The chemical problem at this site is that greasy and polar groups sit side by side. The target, a cyclophilin-like domain-containing protein from Bacteroidota, presents leucine and tyrosine side chains among a carboxylate, an amide and serine hydroxyls. A binder has to cover the former without stranding the latter.

Target sequence: MKYLITTIVMLVSLSLSMSSCGKDNEQKITSESTDNDGQTDNPTGSKMKVTIGTAVFTATFNSNAAATAFKARLPVTLNMTELNGNEKYFDLPVALPANASNPGTIHTGDLLLYGSNTLVLFYKTFSTSYSYTRIARVDNPAGLVAALGSGNATVKFELQ

Starting binder, a 93-residue helical minibinder: DDDEEEIREEFRELIETLQRIRREMEEAREAGDEKARKGARRKFRYQLRKFQQFIQIHAGSGVISAEYMIALYEHFQRAYDDDEALAAREAAQ

A model of the two together, with the target as the first chain:
């Protein structure tokens, strides 16, 4: 029994490694010409502006390597894919330096990284068994669900 | 207890999501909508990674049979692989 369970778990892990081939990249990254504010010296409590259509939100970055690396890539506009009625995600073309842990509870407005390259914006609060790297959190998520809508969403992230 | 029920609920949501995306993938293939099919395949692969992690976390808990979870994972992995083979055949006709 123990050997069978251990062997099966290892086989499942190996199968997933092989399934990482094939890039179906239907998601688009749109680079926008904006003022270069990456040189602004505002390190502590750095804020991110999150724009979805006409709605604008402020988010606060976490203090970690992944958040710093994502911050350095702003501004970006991402066509994020709807999943599960609780998240929009985007597979980043360049990985971030992940340091994943289980957050216990995901909160509406959490911007998290799954694995090393899947950026996830959550719009419900719920318990999770999964591990994520924290990137940022929307400060006041009132109106976020309505702005994101029921389908895919275009989300602009820029340093504030 | 409450912890066991949370594990079962998360499992149920995983499986329901995989089943829904599988249908989306199949419908897109049958409609010849390659963009929609590839989009569904990316969602399916993402959920399979979560299911793999779920098994790694909970296989020893006894709340859900590890053997049952692994067999179900292999079933969904096979559906993912079969979709690519079926799409290739349909494109060749």
């Amino acid at each position: 029994m123990k050997y069978l369970i251990t062997t099966i778990v290892m086989l499942v892990s190996l199968s997933l490694s092989m399934s990482s081939c094939g890039k179906d990249n239907e998601q688009k990254i749109t680079s926008e010409s904006t003022d270069n504010d990456g040189q602004t010296d505002n390190p502590t409590g750095s804020k991110m502006k999150v724009t979805i259509g006409t709605a604008v939100f402020t988010a606060t970055f976490n203090s970690n390597a992944a958040a710093t690396a994502f911050k350095a890539r702003l501004p970006v506009t991402l066509n994020m894919t709807e999943l599960n009625g609780n998240e929009k995600y985007f597979d980043l073309p360049v990985a971030l330096p992940a340091n994943a842990s289980n957050p216990g509870t995901i909160h509406t407005g959490d911007l998290l990284l799954y694995g090393s390259n899947t950026l996830v914006l959550f719009y419900k609060t719920f318990s999770t068994s999964y591990s994520y790297t924290r990137i940022a959190r929307v400060d006041n998520p009132a109106g976020l669900v309505a702005a994101l809508g029921s389908g895919n969403a275009t989300v602009k992230f820029e340093l504030q | 207890d409450d912890d066991e029920e949370e594990i079962r609920e998360e499992f149920r949501e995983l499986i329901e999501t995989l089943q829904r995306i599988r249908r989306e993938m199949e419908e897109a293939r049958e409609a010849g909508d390659e963009k929609a099919r590839k989009g569904a395949r990316r969602k399916f692969r993402y959920q399979l990674r979560k299911f793999q992690q779920f098994i790694q976390i909970h296989a020893g808990s006894g709340v859900i049979s590890a053997e049952y979870m692994i067999a179900l994972y292999e079933h969904f992995q096979r559906a993912y692989d079969d979709d690519e083979a079926l799409a290739a055949r349909e494109a060749a006709q």

Helix 2 of the binder lies across the target's strand residues L83, E87, Y89 and Y114. Helix 1 reaches the loops at N84 and S129, and helix 3 meets the target's N-terminal segment. All structures, and all judgments of whether binding rises, falls or holds, are computed rather than measured.

## Mutant 1: L48V and A66F

The binder's L48, in helix 2, grazes target L16, and A66, in helix 3, rests against target I5. Compared with the starting design, L48V with A66F is predicted to reduce affinity sharply. No reliable binding mode emerges. Valine may weaken the helix, or phenylalanine may crowd its neighbors, but the effects cannot be separated. The starting design remains the current lead.

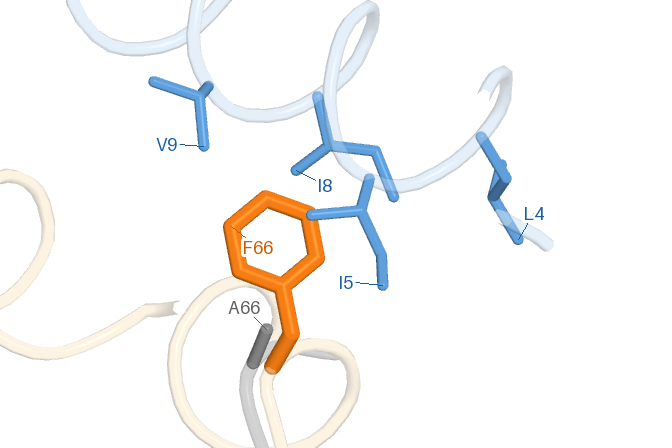
A66F, with the mutant laid onto the earlier pose near target L4, I5, I8 and V9; old side chain gray, new one orange, target residues blue. Here and below, any dashes link polar atoms that lie close in one sampled model; only those that persist from model to model count as bonds in the text.

## Mutant 2: Q53F

Q53, in binder helix 2, hydrogen-bonds to target Y114 and lies against Y130. Relative to the current lead, Q53F is likely very detrimental to binding. The model cannot place this mutant convincingly, and it is dropped. A ring might seem suited to neighboring tyrosines, but it forfeits the hydrogen bond and may be too bulky.

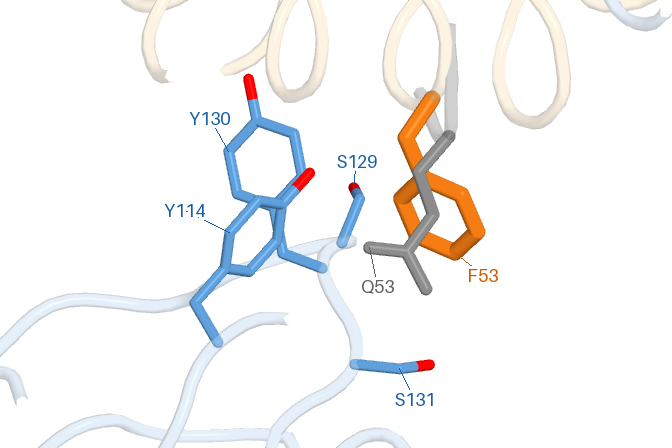
Q53F beside target Y114, S129, Y130 and S131.

## Mutant 3: Y73W

The binder's Y73, in helix 3, leans on target V12 and L16. Introducing Y73W lowers predicted affinity, so tyrosine stays. Tryptophan finds no lasting contact and the binder shifts, costing E10 its packing and backbone hydrogen bond at target S129, and T17 its packing at N84. The larger ring probably fits this spot poorly.

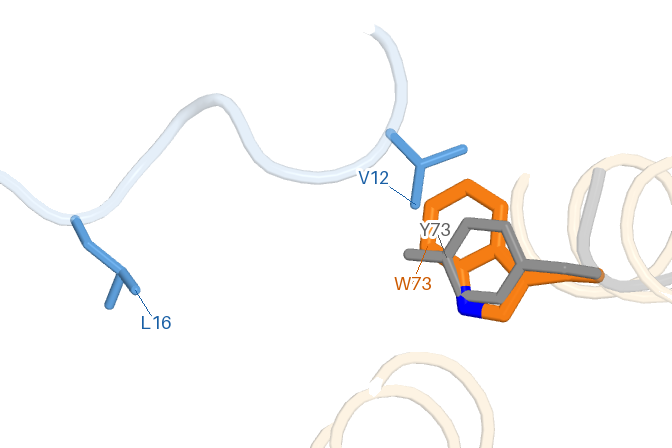
Y73W with target V12 and L16.

## Mutant 4: K43L and Q52R

In binder helix 2, K43 lies across target T81, L83 and Y89, while Q52 touches V12, S13 and L16, hydrogen-bonding to S13 and the V12 backbone. According to the structural model, K43L with Q52R greatly decreases binding. The docking becomes uncertain, and neither mutation is kept. Leucine may lack lysine's reach, or arginine may disrupt the glutamine's hydrogen bonds.

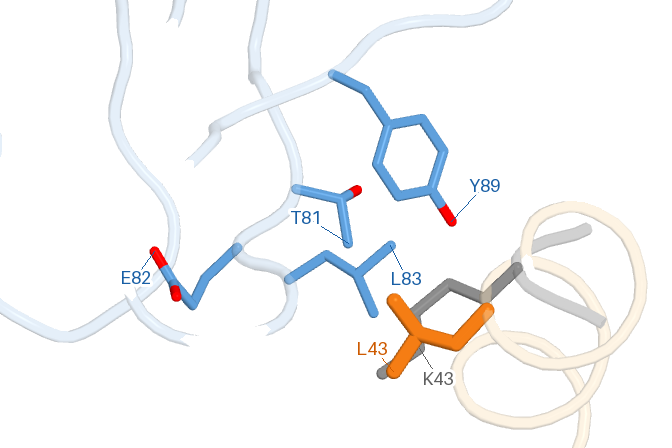
K43L near target T81, E82, L83 and Y89.

## Mutant 5: R45K

R45, in binder helix 2, only brushes target S19. R45K is predicted to preserve affinity at about the current lead's level. The lysine settles against target L16, but the pose shifts: R42 leaves N25, and Q52 loses L16 and its bond to the V12 backbone. Gains and losses seem to cancel, and arginine stays.

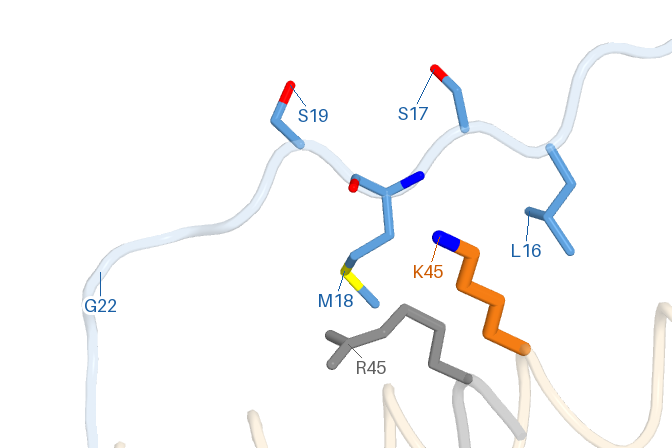
R45K alongside target L16, S17, M18, S19 and G22.

## Mutant 6: E10A and Q53E

The binder's E10, in helix 1, hydrogen-bonds to the side chain and backbone of target S129 and touches Y130; Q53 contacts Y114 and Y130. E10A with Q53E is likely highly beneficial for binding, and this becomes the current lead.

A10 makes no persistent contact, while E53 keeps the glutamine's interactions and adds a hydrogen bond to the target's S131 backbone. A carboxylate is a good acceptor for a backbone NH, and removing E10 may spare it a nearby like charge, though neither mutation is tested alone. The predicted gain survives the loss of T17's packing and R20's hydrogen bond at N84, and of Q52's bond to V12.

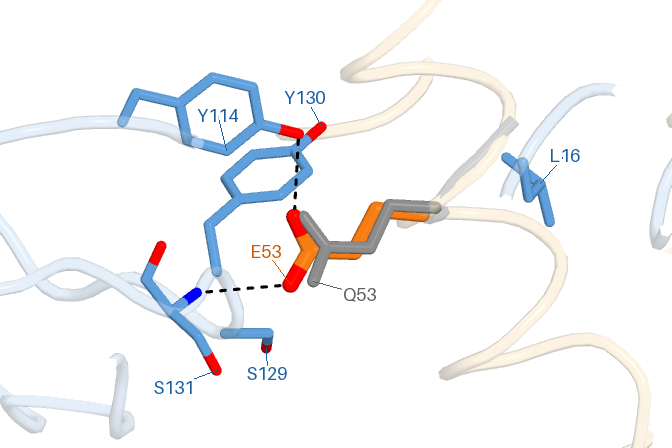
Q53E among target L16, Y114, S129, Y130 and S131.

## Mutant 7: D82K

D82, in binder helix 3, has no regular contact with the target. Introducing D82K lowers the modelled affinity, and the mutation is discarded. Lysine makes no steady contact either, and Q52 regains packing against target V12, so the contacts do not explain the decline.

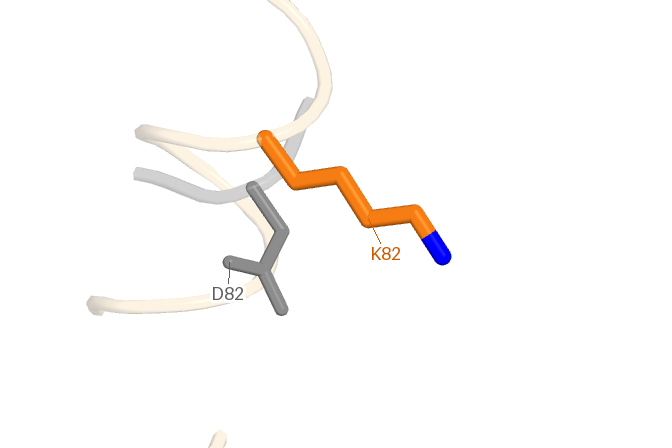
D82K, with no target residue close enough to draw.

## Mutant 8: R42L and E53Y

In the current lead's helix 2, R42 skims target Y89 and D91, and E53 engages Y114, Y130 and the S131 backbone. According to the model, R42L with E53Y decreases binding severely. No credible complex forms, and both are set aside. R42L may contribute, but the result echoes Q53F, suggesting that position 53 tolerates aromatic rings poorly, even with a hydroxyl.

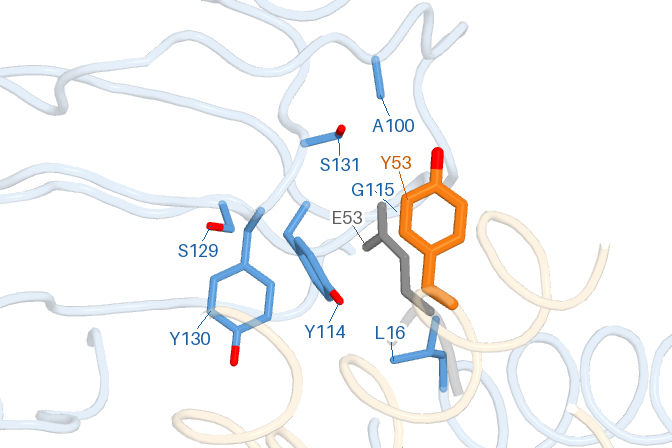
E53Y amid target L16, A100, Y114, G115, S129, Y130 and S131.

## Mutant 9: Q47K and I57V

The binder's Q47 and I57, both in helix 2, rest on target L83 and S129, respectively. Q47K with I57V is predicted to reduce affinity, leaving the current lead unchanged. K47 still touches L83, but the shorter V57 hardly reaches S129. Although R49 gains packing against target Y114, K50 loses its salt bridge to E87. Another positive charge a helical turn away might disturb K50, though the valine could also be responsible.

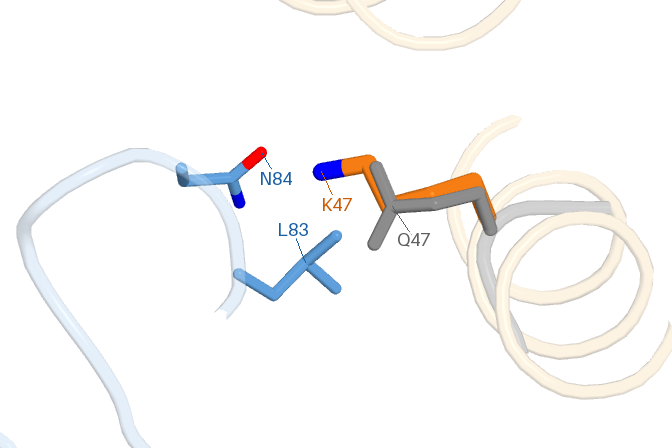
Q47K next to target L83 and N84.

## Mutant 10: I21W and Q56E

I21, in binder helix 1, is in marginal contact with target L83, and Q56, in helix 2, now has no stable partner on the target. I21W with Q56E is likely strongly detrimental to binding. The model finds no dependable placement, and the pair is dropped. Tryptophan could be too large here, but the sparse original contacts leave the cause open.

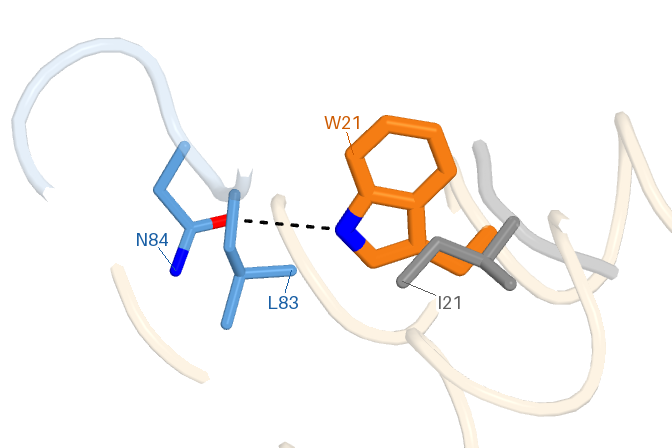
I21W near target L83 and N84.

## Mutant 11: L14V and K43H

The binder's L14, in helix 1, lightly touches target Y130, while K43 spans T81, L83 and Y89. Introducing L14V and K43H lowers predicted affinity steeply. The binding mode is again unresolved, and neither is retained. Histidine, like leucine, may be a poor substitute for lysine's long, flexible chain, but both replacements come with a second mutation.

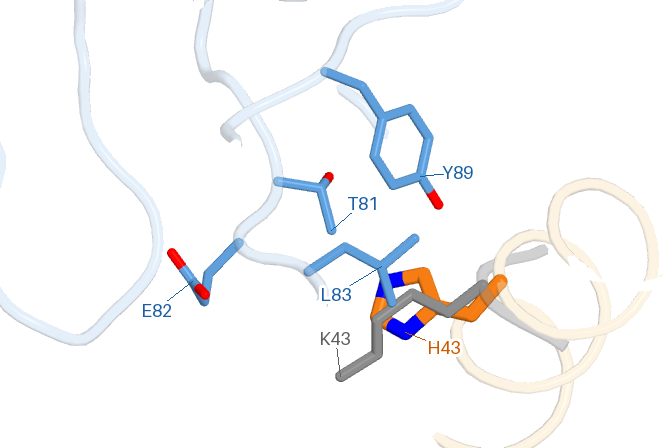
K43H beside target T81, E82, L83 and Y89.

## Mutant 12: E6F

E6, early in binder helix 1, makes no sustained contact with the target. According to the structural model, E6F increases binding, and this mutant becomes the current lead. The ring lies against target S127 and T128, and R42 recovers a hydrogen bond to the D24 backbone. Even a polar loop offers carbon surface, and phenylalanine probably covers it more easily than a well-solvated glutamate can.

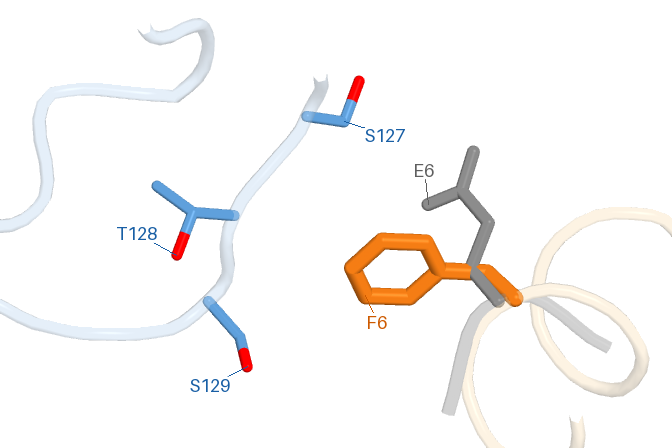
E6F with target S127, T128 and S129.

## Mutant 13: T17S and R22V

In binder helix 1, T17 hydrogen-bonds to target N84, and R22 has no consistent target contact. T17S with R22V is predicted to enhance affinity, and both enter the current lead. S17 keeps the hydrogen bond, while V22 stays out of the interface. The pose shifts, extending F6 onto target S129 but breaking the hydrogen bonds from R42 to D24 and from R49 to Y114. Better seating of helix 1 may explain the gain, which cannot be assigned to either mutation.

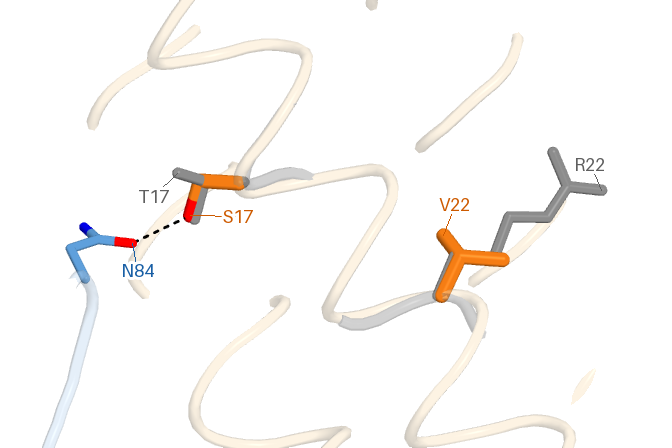
T17S and R22V with target N84, the old binder laid onto the new pose.

## Mutant 14: K50L

K50, in binder helix 2, forms a salt bridge with target E87, hydrogen-bonds to Y132 and lies against Y114 and Y130. K50L is likely detrimental to binding, so lysine stays. Leucine keeps the packing against Y114 and Y130 but neither polar interaction. The binder shifts, with K38 and R42 reaching target D24 and the K43 backbone bonding to Y89, yet these apparently cannot make up for the lost ammonium group.

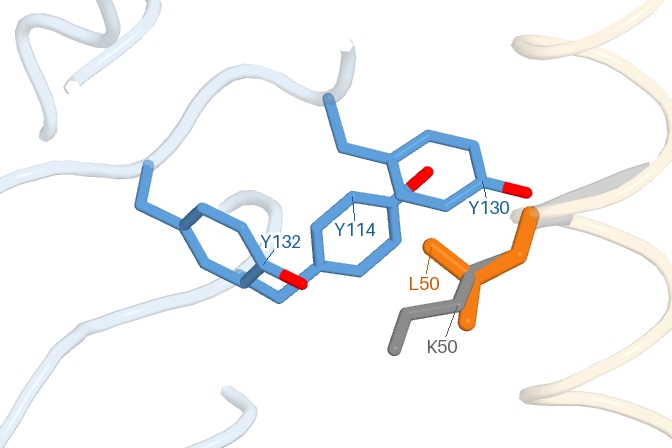
K50L with target Y114, Y130 and Y132, the old binder laid onto the new pose.

## Mutant 15: E4D and H58F

The binder's E4, in helix 1, has no lasting target contact, while H58, in helix 2, hydrogen-bonds to target S129. Introducing E4D and H58F lowers predicted affinity, and the current lead stands. D4 makes no steady contact, and F58 touches S129 without hydrogen bonding. In the shifted pose F6 loses S129, although K43, R49 and Q52 pick up contacts with Y89, Y114 and V12, respectively. Losing the histidine's bond is a plausible cause, but E4D is not excluded.

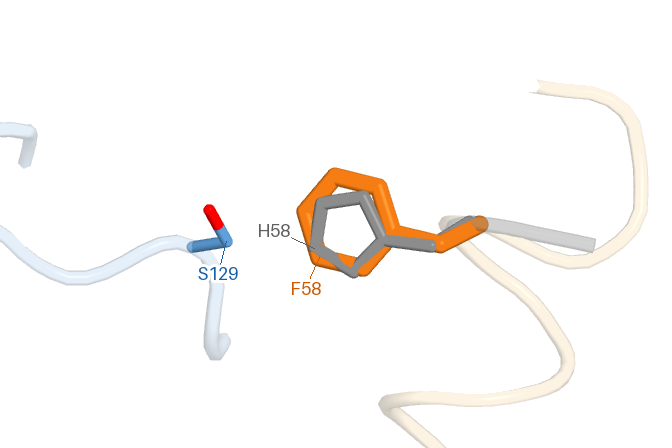
H58F at target S129, the old binder laid onto the new pose.

## What this target wants

The best design is mutant 13, which carries E6F, E10A, T17S, R22V and Q53E. It has a confidently modelled interface and is predicted to bind far better than the starting design.

Final binder: DDDEEFIREAFRELIESLQRIVREMEEAREAGDEKARKGARRKFRYQLRKFQEFIQIHAGSGVISAEYMIALYEHFQRAYDDDEALAAREAAQ

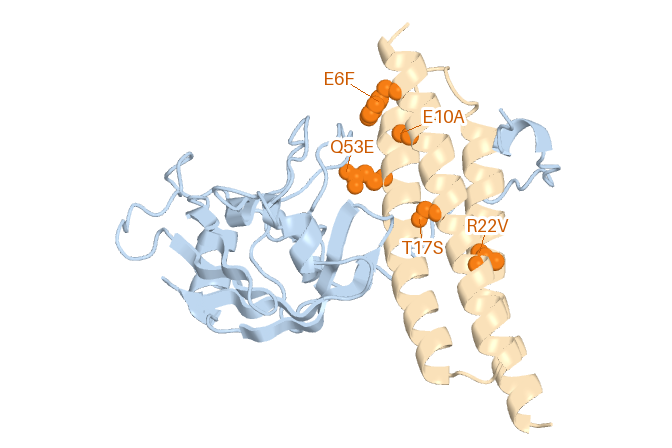
The whole final complex, with the target pale blue, the binder pale orange and side chains that differ from the start as orange spheres.

The predictions favor a helix 2 whose side chains combine packing with polar bonds. The binder's K50 needs its charge for target E87, and position 53 suits a flexible hydrogen-bond acceptor, with glutamate, alongside A10, reaching Y114 and the S131 backbone. Y46, never varied, covers target L83, Y89, Y114 and T118 while hydrogen-bonding to E87. K43 and Q47 cover L83, and F54 meets Y130.

Around that core, the models favor an aromatic ring at binder position 6 against the target's S127–S129 loop, a small hydroxyl at 17 for N84, and I57 with a hydrogen-bonding H58 at S129.

They argue against aromatics at 53, leucine at 50, tryptophan at 73 and lysine at 82. Replacing K43 or H58 and shortening I57 also look unfavorable, though only on the evidence of paired mutations. In these predictions, added hydrophobic surface pays off at an unused edge, but not where it displaces a polar bond in the core.